Substitutions in a minibinder against a DUF4431 domain-containing protein

The target was a DUF4431 domain-containing protein from Alphaproteobacteria.

Target sequence: MLSGGLTIQAFPGPPNYEGVAHGDVEERVFILALPKAMCADDGLFIDATTGFDRVQVSAADDEVAGALVSAVGRRVALEGTAFGAHTAHHHAPLLLLADKVSVLD

Starting binder sequence: SEPFSIVNASKEFYESALKKSDDEQLKKALEYFISEDEELIEKFEEKLEEIEDEEEYEELREKLQEHLKIFAIFQINEFLQYLEEFKKQ

Predicted structure:
């Protein structure tokens, strides 16, 4: 379970991930801002020596997707499966596929 | 055998969309997602080839298969968002 402030942020997106000046689209993703940096180990792409204070979030299903949209701008607690960044669409050191959203306000 | 079948399903989805597209920018995005799946599988197969112990091999293979399942969902969600934004132009 991870908690913090939920926002949507824009980054360079496909096809080249270089920026709109190169004909790319902006990729808008959910970002969970953690109140304190933490470490994680997924056994593949991130180990416990890497500290992070931001997590990129996507939804495990449509119900969670709707809950994330409704929760933007709020403090939330998220549960799901996490992994470390390893591609160009990964805009935070840790990613979370959320299967549960709880608003904490 | 095909230890990573969920990636084949993802590739088929992107390849089908690629056949229907006549927009060059959309084709490049689809090709990127296809190549991303292929590179990840190749990397994971290389990791498995280094394991001689049968139990360690199966443990790693199951972990990699689970990651590919999660990654495919994450990737499809990003592609569908891109497609919606592209069509609004």
């Amino acid at each position: 379970m991870l908690s913090g402030g939920l926002t949507i942020q824009a980054f360079p997106g496909p096809p080249n991930y270089e920026g709109v000046a190169h004909g790319d689209v902006e990729e808008r993703v959910f970002i969970l801002a953690l109140p304190k940096a933490m470490c994680a180990d997924d056994g593949l792409f991130i180990d416990a020596t890497t500290g992070f204070d931001r997590v990129q979030v996507s939804a495990a299903d449509d119900e969670v997707a709707g809950a994330l949209v409704s929760a933007v701008g709020r403090r939330v607690a998220l549960e799901g499966t996490a992994f470390g960044a390893h591609t160009a669409h990964h805009h935070a050191p840790l990613l979370l596929l959320a299967d549960k959203v709880s608003v904490l306000d | 055998s095909e230890p990573f079948s969920i990636v084949n399903a993802s590739k088929e989805f992107y390849e089908s969309a690629l056949k229907k597209s006549d927009d060059e920018q959309l084709k490049k995005a689809l090709e990127y997602f296809i190549s991303e799946d292929e590179e990840l599988i190749e990397k994971f197969e290389e990791k498995l080839e280094e394991i001689e112990d049968e139990e360690e091999y199966e443990e790693l293979r199951e972990k990699l298969q689970e990651h590919l399942k999660i990654f495919a969902i994450f990737q499809i969600n990003e592609f569908l968002q891109y497609l919606e934004e592209f069509k609004k132009q």

All structures and effects described here came from computation, and none was measured by experiment.

Swapped into the starting design, Glu78Tyr was predicted to impair binding. In the binder's third helix, Glu78 had rested on target His89, close to the like-charged Glu27. Tyrosine removed that charge, kept His89, reached target Val29 and hydrogen-bonded to Gln56. However, binder Tyr32 lost its hydrogen bond to the backbone of target Ala88, so accommodating the ring may have cost more than it gained.

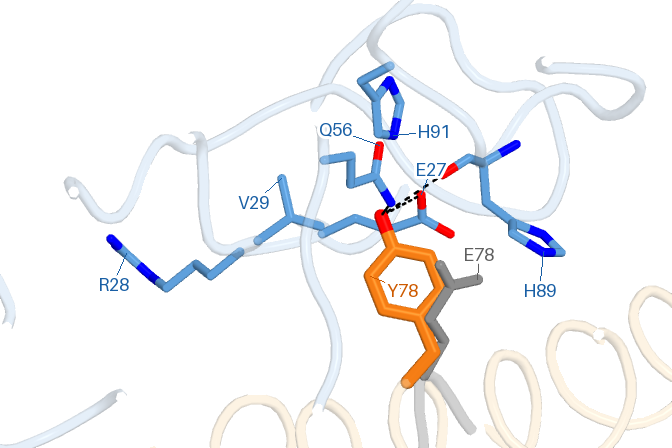
Glu78Tyr near target Glu27, Val29, Gln56 and His89, with the old side chain gray, the new one orange and target residues blue. Dashes in these pictures mark polar contacts in a single prediction; a bond that most other predictions lack is treated as absent in the text.

Together, Leu64Met, His67Ile and Tyr82Phe were expected to weaken the complex greatly. Along the third helix, Leu64 had touched target Leu44, Tyr82 had covered Pro14 and Val25, and His67 had packed against Leu44, Phe45 and Phe83 while hydrogen-bonding to His86. Isoleucine cannot make that bond, but the mutant gave no reliable bound structure, and no single cause could be assigned.

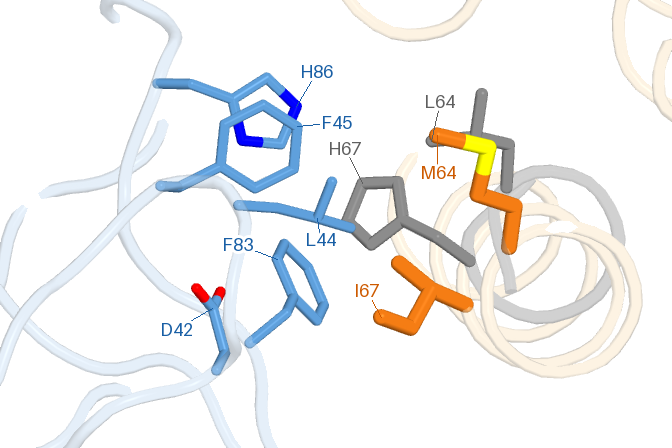
His67Ile and Leu64Met beside target Leu44, Phe45, Phe83 and His86.

The binder bearing Ala29Leu, Glu36Phe and Glu85Lys was predicted to stick far less well than the running best, still the starting design. In the second helix, Ala29 had touched target Pro14, and Glu36 had hydrogen-bonded to Thr87 and His89. In the third, Glu85 had only grazed target Arg28. No dependable arrangement emerged, though losing the glutamate's hydrogen bonds was one plausible cause.

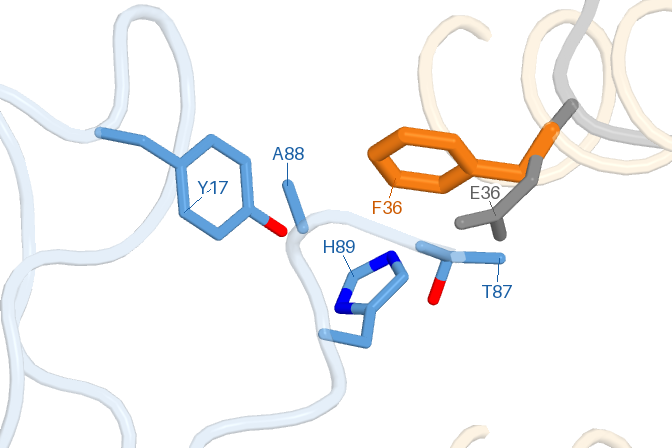
Glu36Phe beside target Tyr17, Thr87, Ala88 and His89.

With Gln81Asn present, the binder's modelled hold on the target stayed about the same. Gln81, in the third helix, had packed on target Arg28 and hydrogen-bonded to its backbone, whereas the shorter asparagine scarcely reached it. That bond apparently contributed little, and glutamine was retained.

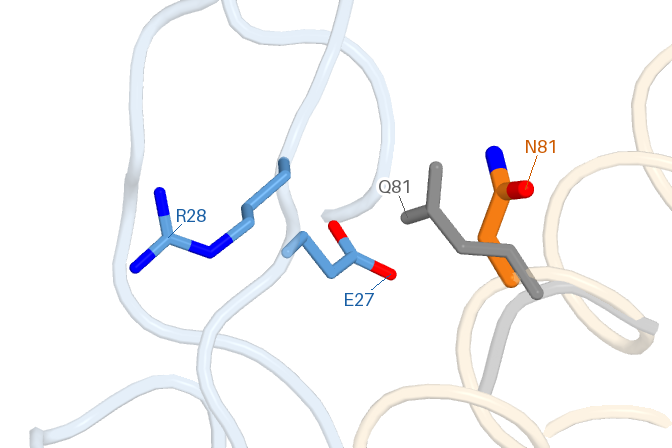
Gln81Asn beside target Glu27 and Arg28.

The computed verdict on Ile70Glu, Phe74Trp and Glu78Lys was a large loss in affinity. Binder Ile70 and Phe74 had covered a largely nonpolar patch on the target's strands, including Phe83 and Leu97. A charge or a larger ring could each suit that patch poorly, but the mutant could not be placed with confidence, and their effects were inseparable from that of the lysine.

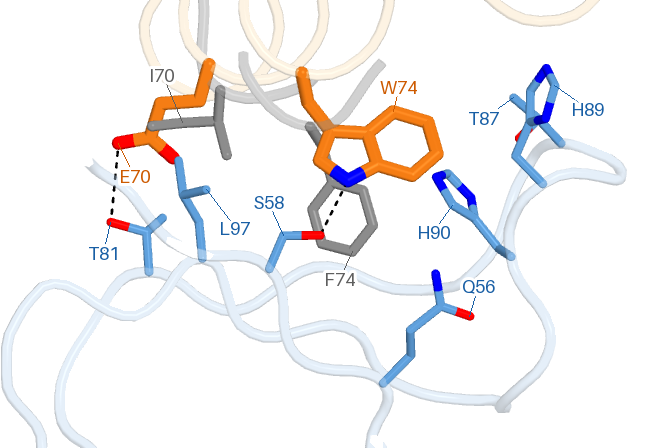
Phe74Trp and Ile70Glu among target Gln56, Ser58, Thr81, His90 and Leu97.

When it came to Ile70Ala, predicted binding got better, and this mutant became the running best. Alanine still touched target Thr81, Phe83 and Leu97. Elsewhere, binder Phe44 and Lys47 gained contact with target Leu44, and binder Phe71 with target Phe83, although binder Lys63 left target Gly43. The smaller side chain probably let the helices settle more snugly.

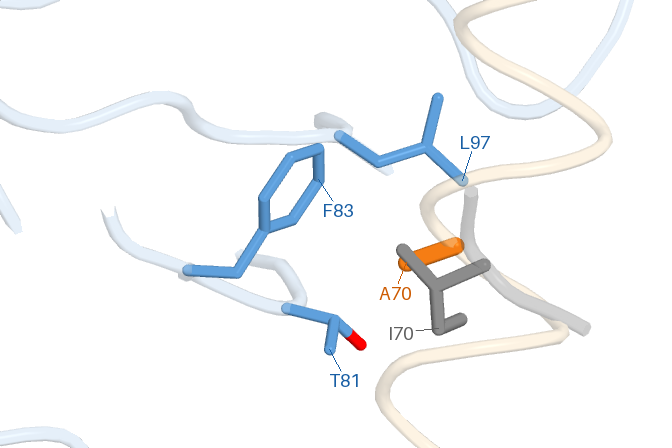
Ile70Ala against target Thr81, Phe83 and Leu97.

Introduced into the running best, Leu40Phe, Leu64Ala and Glu66Asp severely impaired predicted binding. Phe40, in the second helix, kept the leucine's contacts with target Phe45 and His86 and added Leu44. However, Ala64 no longer held target Leu44, and binder His67 lost target Phe45. Position 66 only brushed target Thr81 either way. Disturbed packing around this greasy target loop may explain the loss.

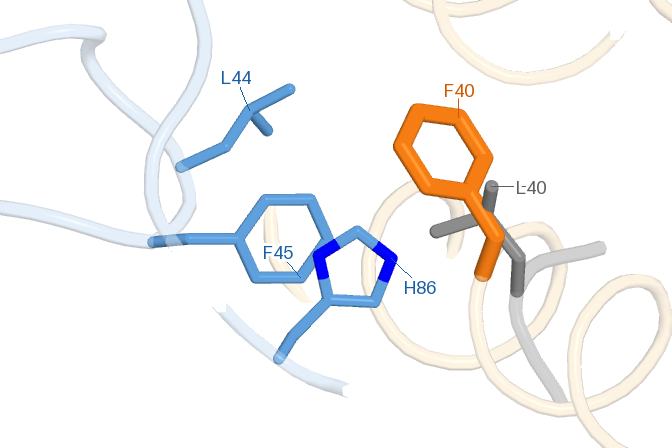
Leu40Phe beside target Leu44, Phe45 and His86.

Tyr32Trp with Gln89Phe was expected to weaken the complex. Tryptophan, in the second helix, still packed on target Tyr17 and Ala88 but lacked the tyrosine's hydrogen bond to the Ala88 backbone. At the binder's tail, Gln89 had grazed target Val25, and phenylalanine found no lasting partner. The missing bond seemed the likelier cause, though it was not isolated.

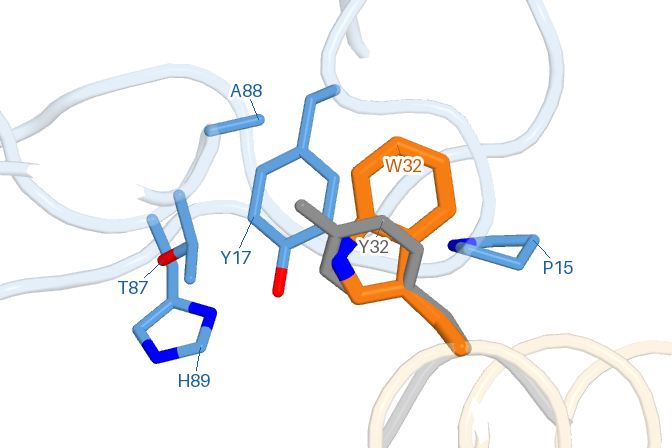
Tyr32Trp beside target Pro15, Tyr17 and Ala88.

The binder bearing Ala29Tyr stuck less well than the running best in the prediction. Alanine had by now been resting on target Pro15, whereas tyrosine reached Pro14 and His89 and hydrogen-bonded to Glu27. Binder Glu78 gained a hydrogen bond to target His89 but stopped packing on Glu27, and binder Gln81 stopped packing on target Arg28. The large ring perhaps displaced its neighbours.

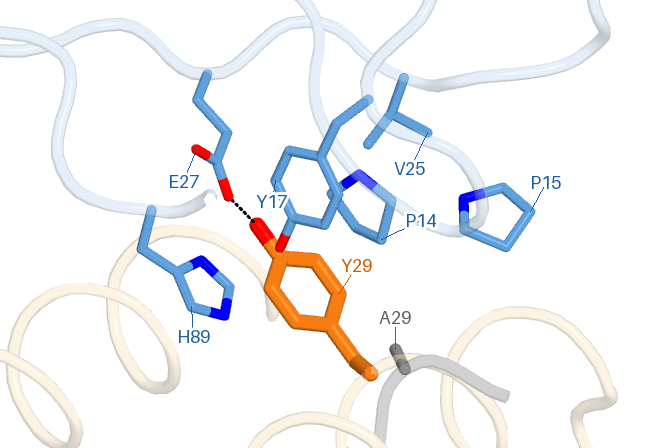
Ala29Tyr among target Pro14, Pro15, Glu27 and His89.

With Glu66Ser and Phe74Ile present, the binder's predicted hold tightened, and both were carried forward. Position 66 remained marginal beside target Thr81. Ile74 kept target Ser58, Phe83 and Leu95, exchanging Gln56, Val57 and Leu96 for Leu97. The gain came even though binder Asn77 lost its hydrogen bonds to target Ser58 and Ala59. A compact branched side chain may fit these strands better, but neither substitution was tested alone.

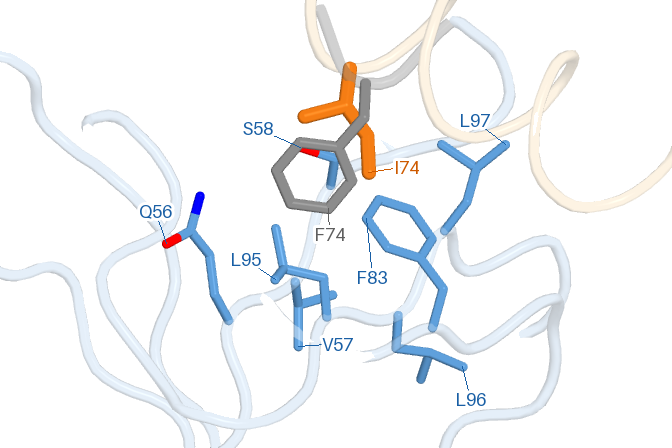
Phe74Ile over target Ser58, Phe83, Leu95 and Leu97.

The computed verdict on Ile74His was a steep loss in affinity, with no trustworthy bound structure. Isoleucine had lain against target Ser58, Phe83, Leu95 and Leu97. Since phenylalanine had also been accommodated there, the likely problem was burying polar ring nitrogens against nonpolar side chains.

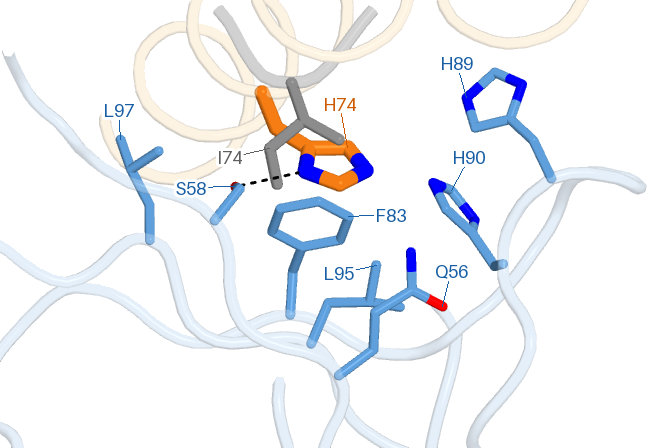
Ile74His over target Ser58, Phe83, Leu95 and Leu97.

As for Glu36His, predicted binding got much worse, and the binder could not be reliably positioned. Glu36 had hydrogen-bonded to Thr87 and His89 in the target's histidine-rich loop. Histidine probably could not reproduce the reach and hydrogen-bonding geometry of that carboxylate.

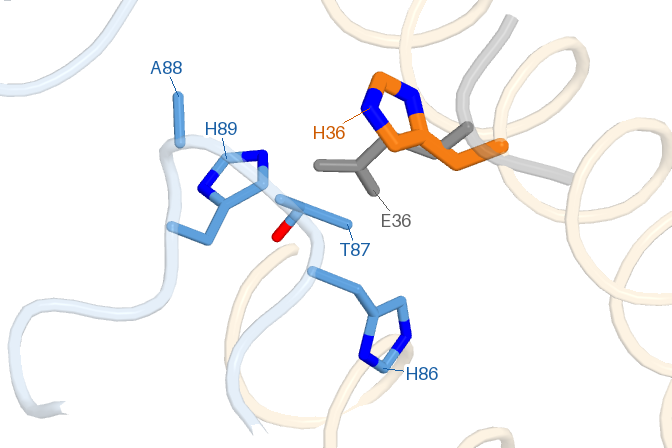
Glu36His beside target His86, Thr87, Ala88 and His89.

Swapped into the running best, Phe33Leu was predicted to impair binding sharply. Phe33, in the second helix, had only skimmed target Pro14, Tyr17 and His89, and leucine made no steady contact. Binder Phe71 and Asn77 even gained interactions, so the contacts did not explain a loss this large.

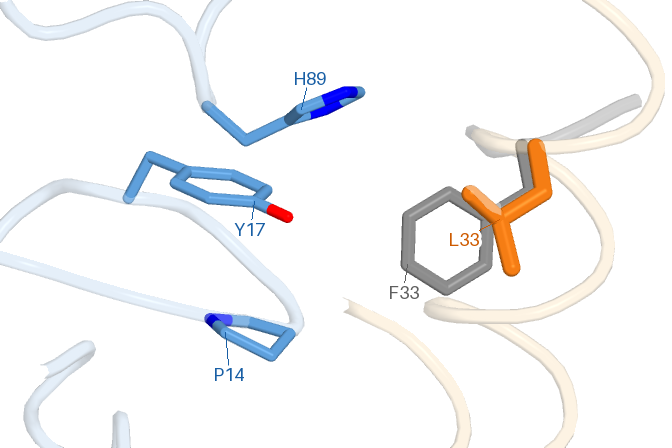
Phe33Leu near target Pro14, Tyr17 and His89.

Phe71Asp, Glu78Arg and Tyr82His were expected to weaken the complex drastically. Binder Phe71 had packed on target His86 and His90, Glu78 on Glu27 and His89, and Tyr82 on Pro14 and Val25. No convincing complex formed in the model. Replacing aromatic packing with charged or more polar groups may have been costly, but the individual effects were unresolved.

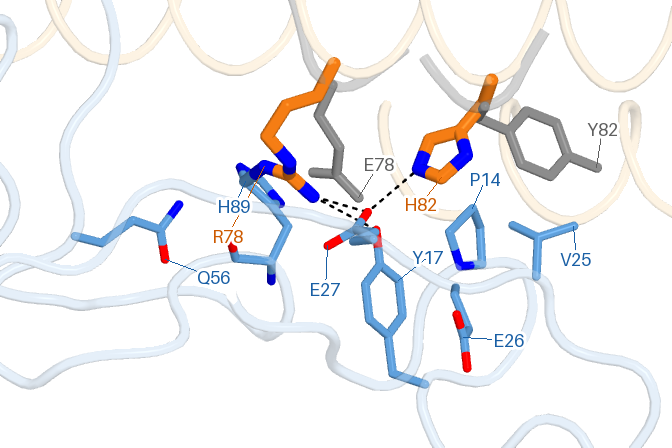
Glu78Arg and Tyr82His near target Pro14, Val25, Glu27 and His89.

The binder bearing Ile76Tyr, Glu78Met and Tyr82Phe was predicted to stick better than the running best, and replaced it. Position 76, in the third helix, had no steady target contact before or after. Phe82 kept target Pro14 and Val25. Met78 kept target Glu27 and His89, added Val29 and removed the like-charge pairing. Flexible methionine may have fitted where rigid tyrosine had not, although the credit belonged to the set.

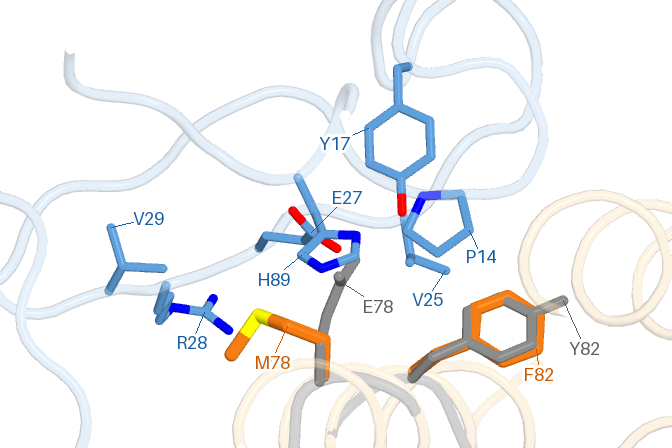
Glu78Met and Tyr82Phe beside target Pro14, Val25, Glu27, Val29 and His89.

With Tyr32Phe and Phe71Thr present, the modelled hold loosened greatly. Phe32 still packed on target Tyr17 and Ala88 but, like tryptophan earlier, made no bond to the Ala88 backbone. Thr71 merely brushed target Phe83 and His86, where phenylalanine had packed on His86 and His90. Either loss could have mattered.

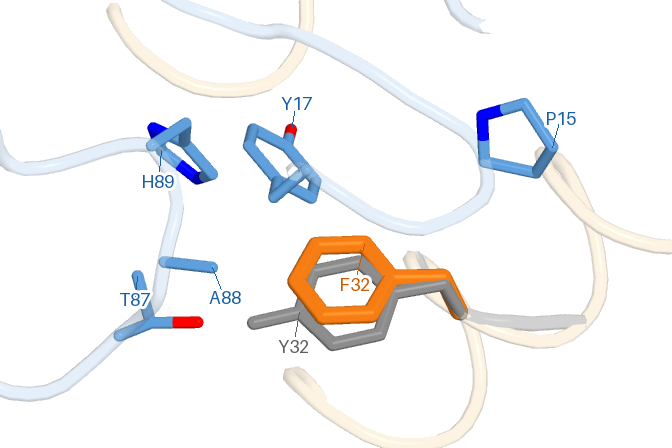
Tyr32Phe beside target Pro15, Tyr17 and Ala88.

The computed verdict on Gln25Lys was no real difference in affinity, and it was not kept. In the second helix, both side chains packed on target Pro15 and hydrogen-bonded to the Gly23 backbone, while binder Phe33 gained contact with target His89. A long hydrogen-bond donor seemed sufficient, charged or not.

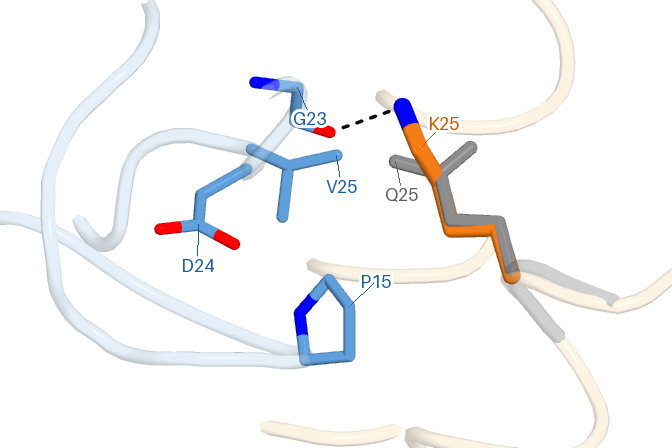
Gln25Lys beside target Pro15, Gly23, Asp24 and Val25.

When it came to Glu36Asp, His67Ile and Ile73Gln, predicted binding got far worse. The shorter Asp36 kept the hydrogen bond to target His89 but lost the one to Thr87. Ile67 kept target Phe83 and reached Asp42, but gave up Phe45 and the hydrogen bond to His86. In the third helix, Gln73 touched target Leu97 as isoleucine had. The loss of bonds to the histidine-rich loop was a plausible cause.

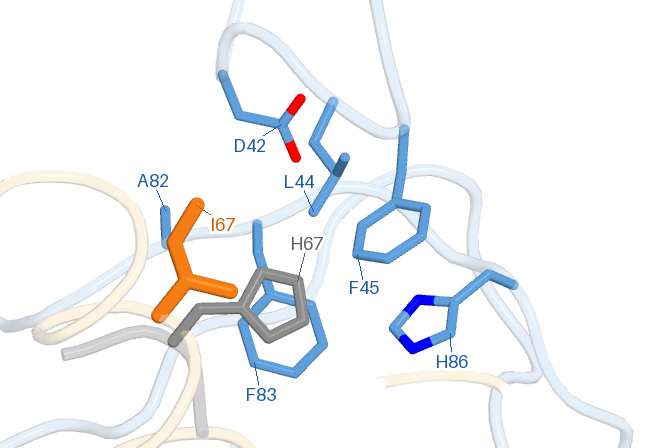
His67Ile among target Asp42, Phe45, Phe83 and His86.

Swapped alone into the running best, Ile73Gln did not appreciably alter predicted binding and was not adopted. Glutamine kept target Leu97, and binder Asn77 regained hydrogen bonds to target Ser58 and the Ala59 backbone. This pointed to Glu36Asp, His67Ile or both as the source of the previous loss.

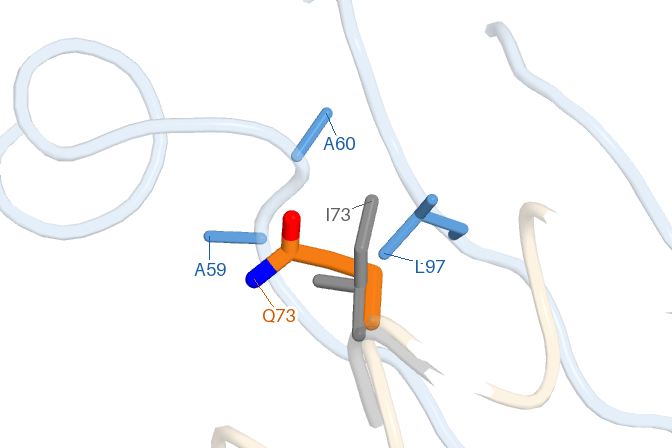
Ile73Gln near target Ala59, Ala60 and Leu97.

The best design overall carried Glu66Ser, Ile70Ala, Phe74Ile, Ile76Tyr, Glu78Met and Tyr82Phe. It was predicted to bind far better than the start, with a confidently modelled interface.

Final binder sequence: SEPFSIVNASKEFYESALKKSDDEQLKKALEYFISEDEELIEKFEEKLEEIEDEEEYEELREKLQSHLKAFAIIQYNMFLQFLEEFKKQ

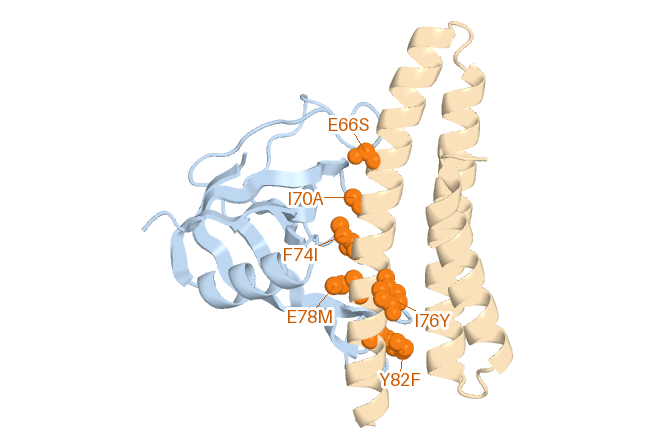
The whole final complex, with the target pale blue, the binder pale orange and side chains that differ from the start shown as orange spheres.

The predictions favored a binder that met the target's histidine-rich loop with well-placed hydrogen bonds: Glu36 to target Thr87 and His89, Tyr32 to the Ala88 backbone, and His67 to His86. They also favored keeping binder Phe71 against target His86 and His90, and binder Leu40 and Leu64 against the loop carrying target Leu44 and Phe45. Of these preferences, only Glu36 was tested by a lone substitution.

Over target Phe83, Leu95 and Leu97, the predictions favored compact nonpolar side chains, with alanine at binder position 70 and, less certainly, isoleucine at 74. The best design also had uncharged, flexible Met78 beside target Glu27 and Val29, and aromatic Phe82 over target Pro14 and Val25. Binder positions 25, 73 and 81 tolerated the alternatives tried. The changes to avoid were tyrosine at 29 or 78, histidine at 36 or 74, and leucine in place of Phe33, which mattered more than its light contacts suggested.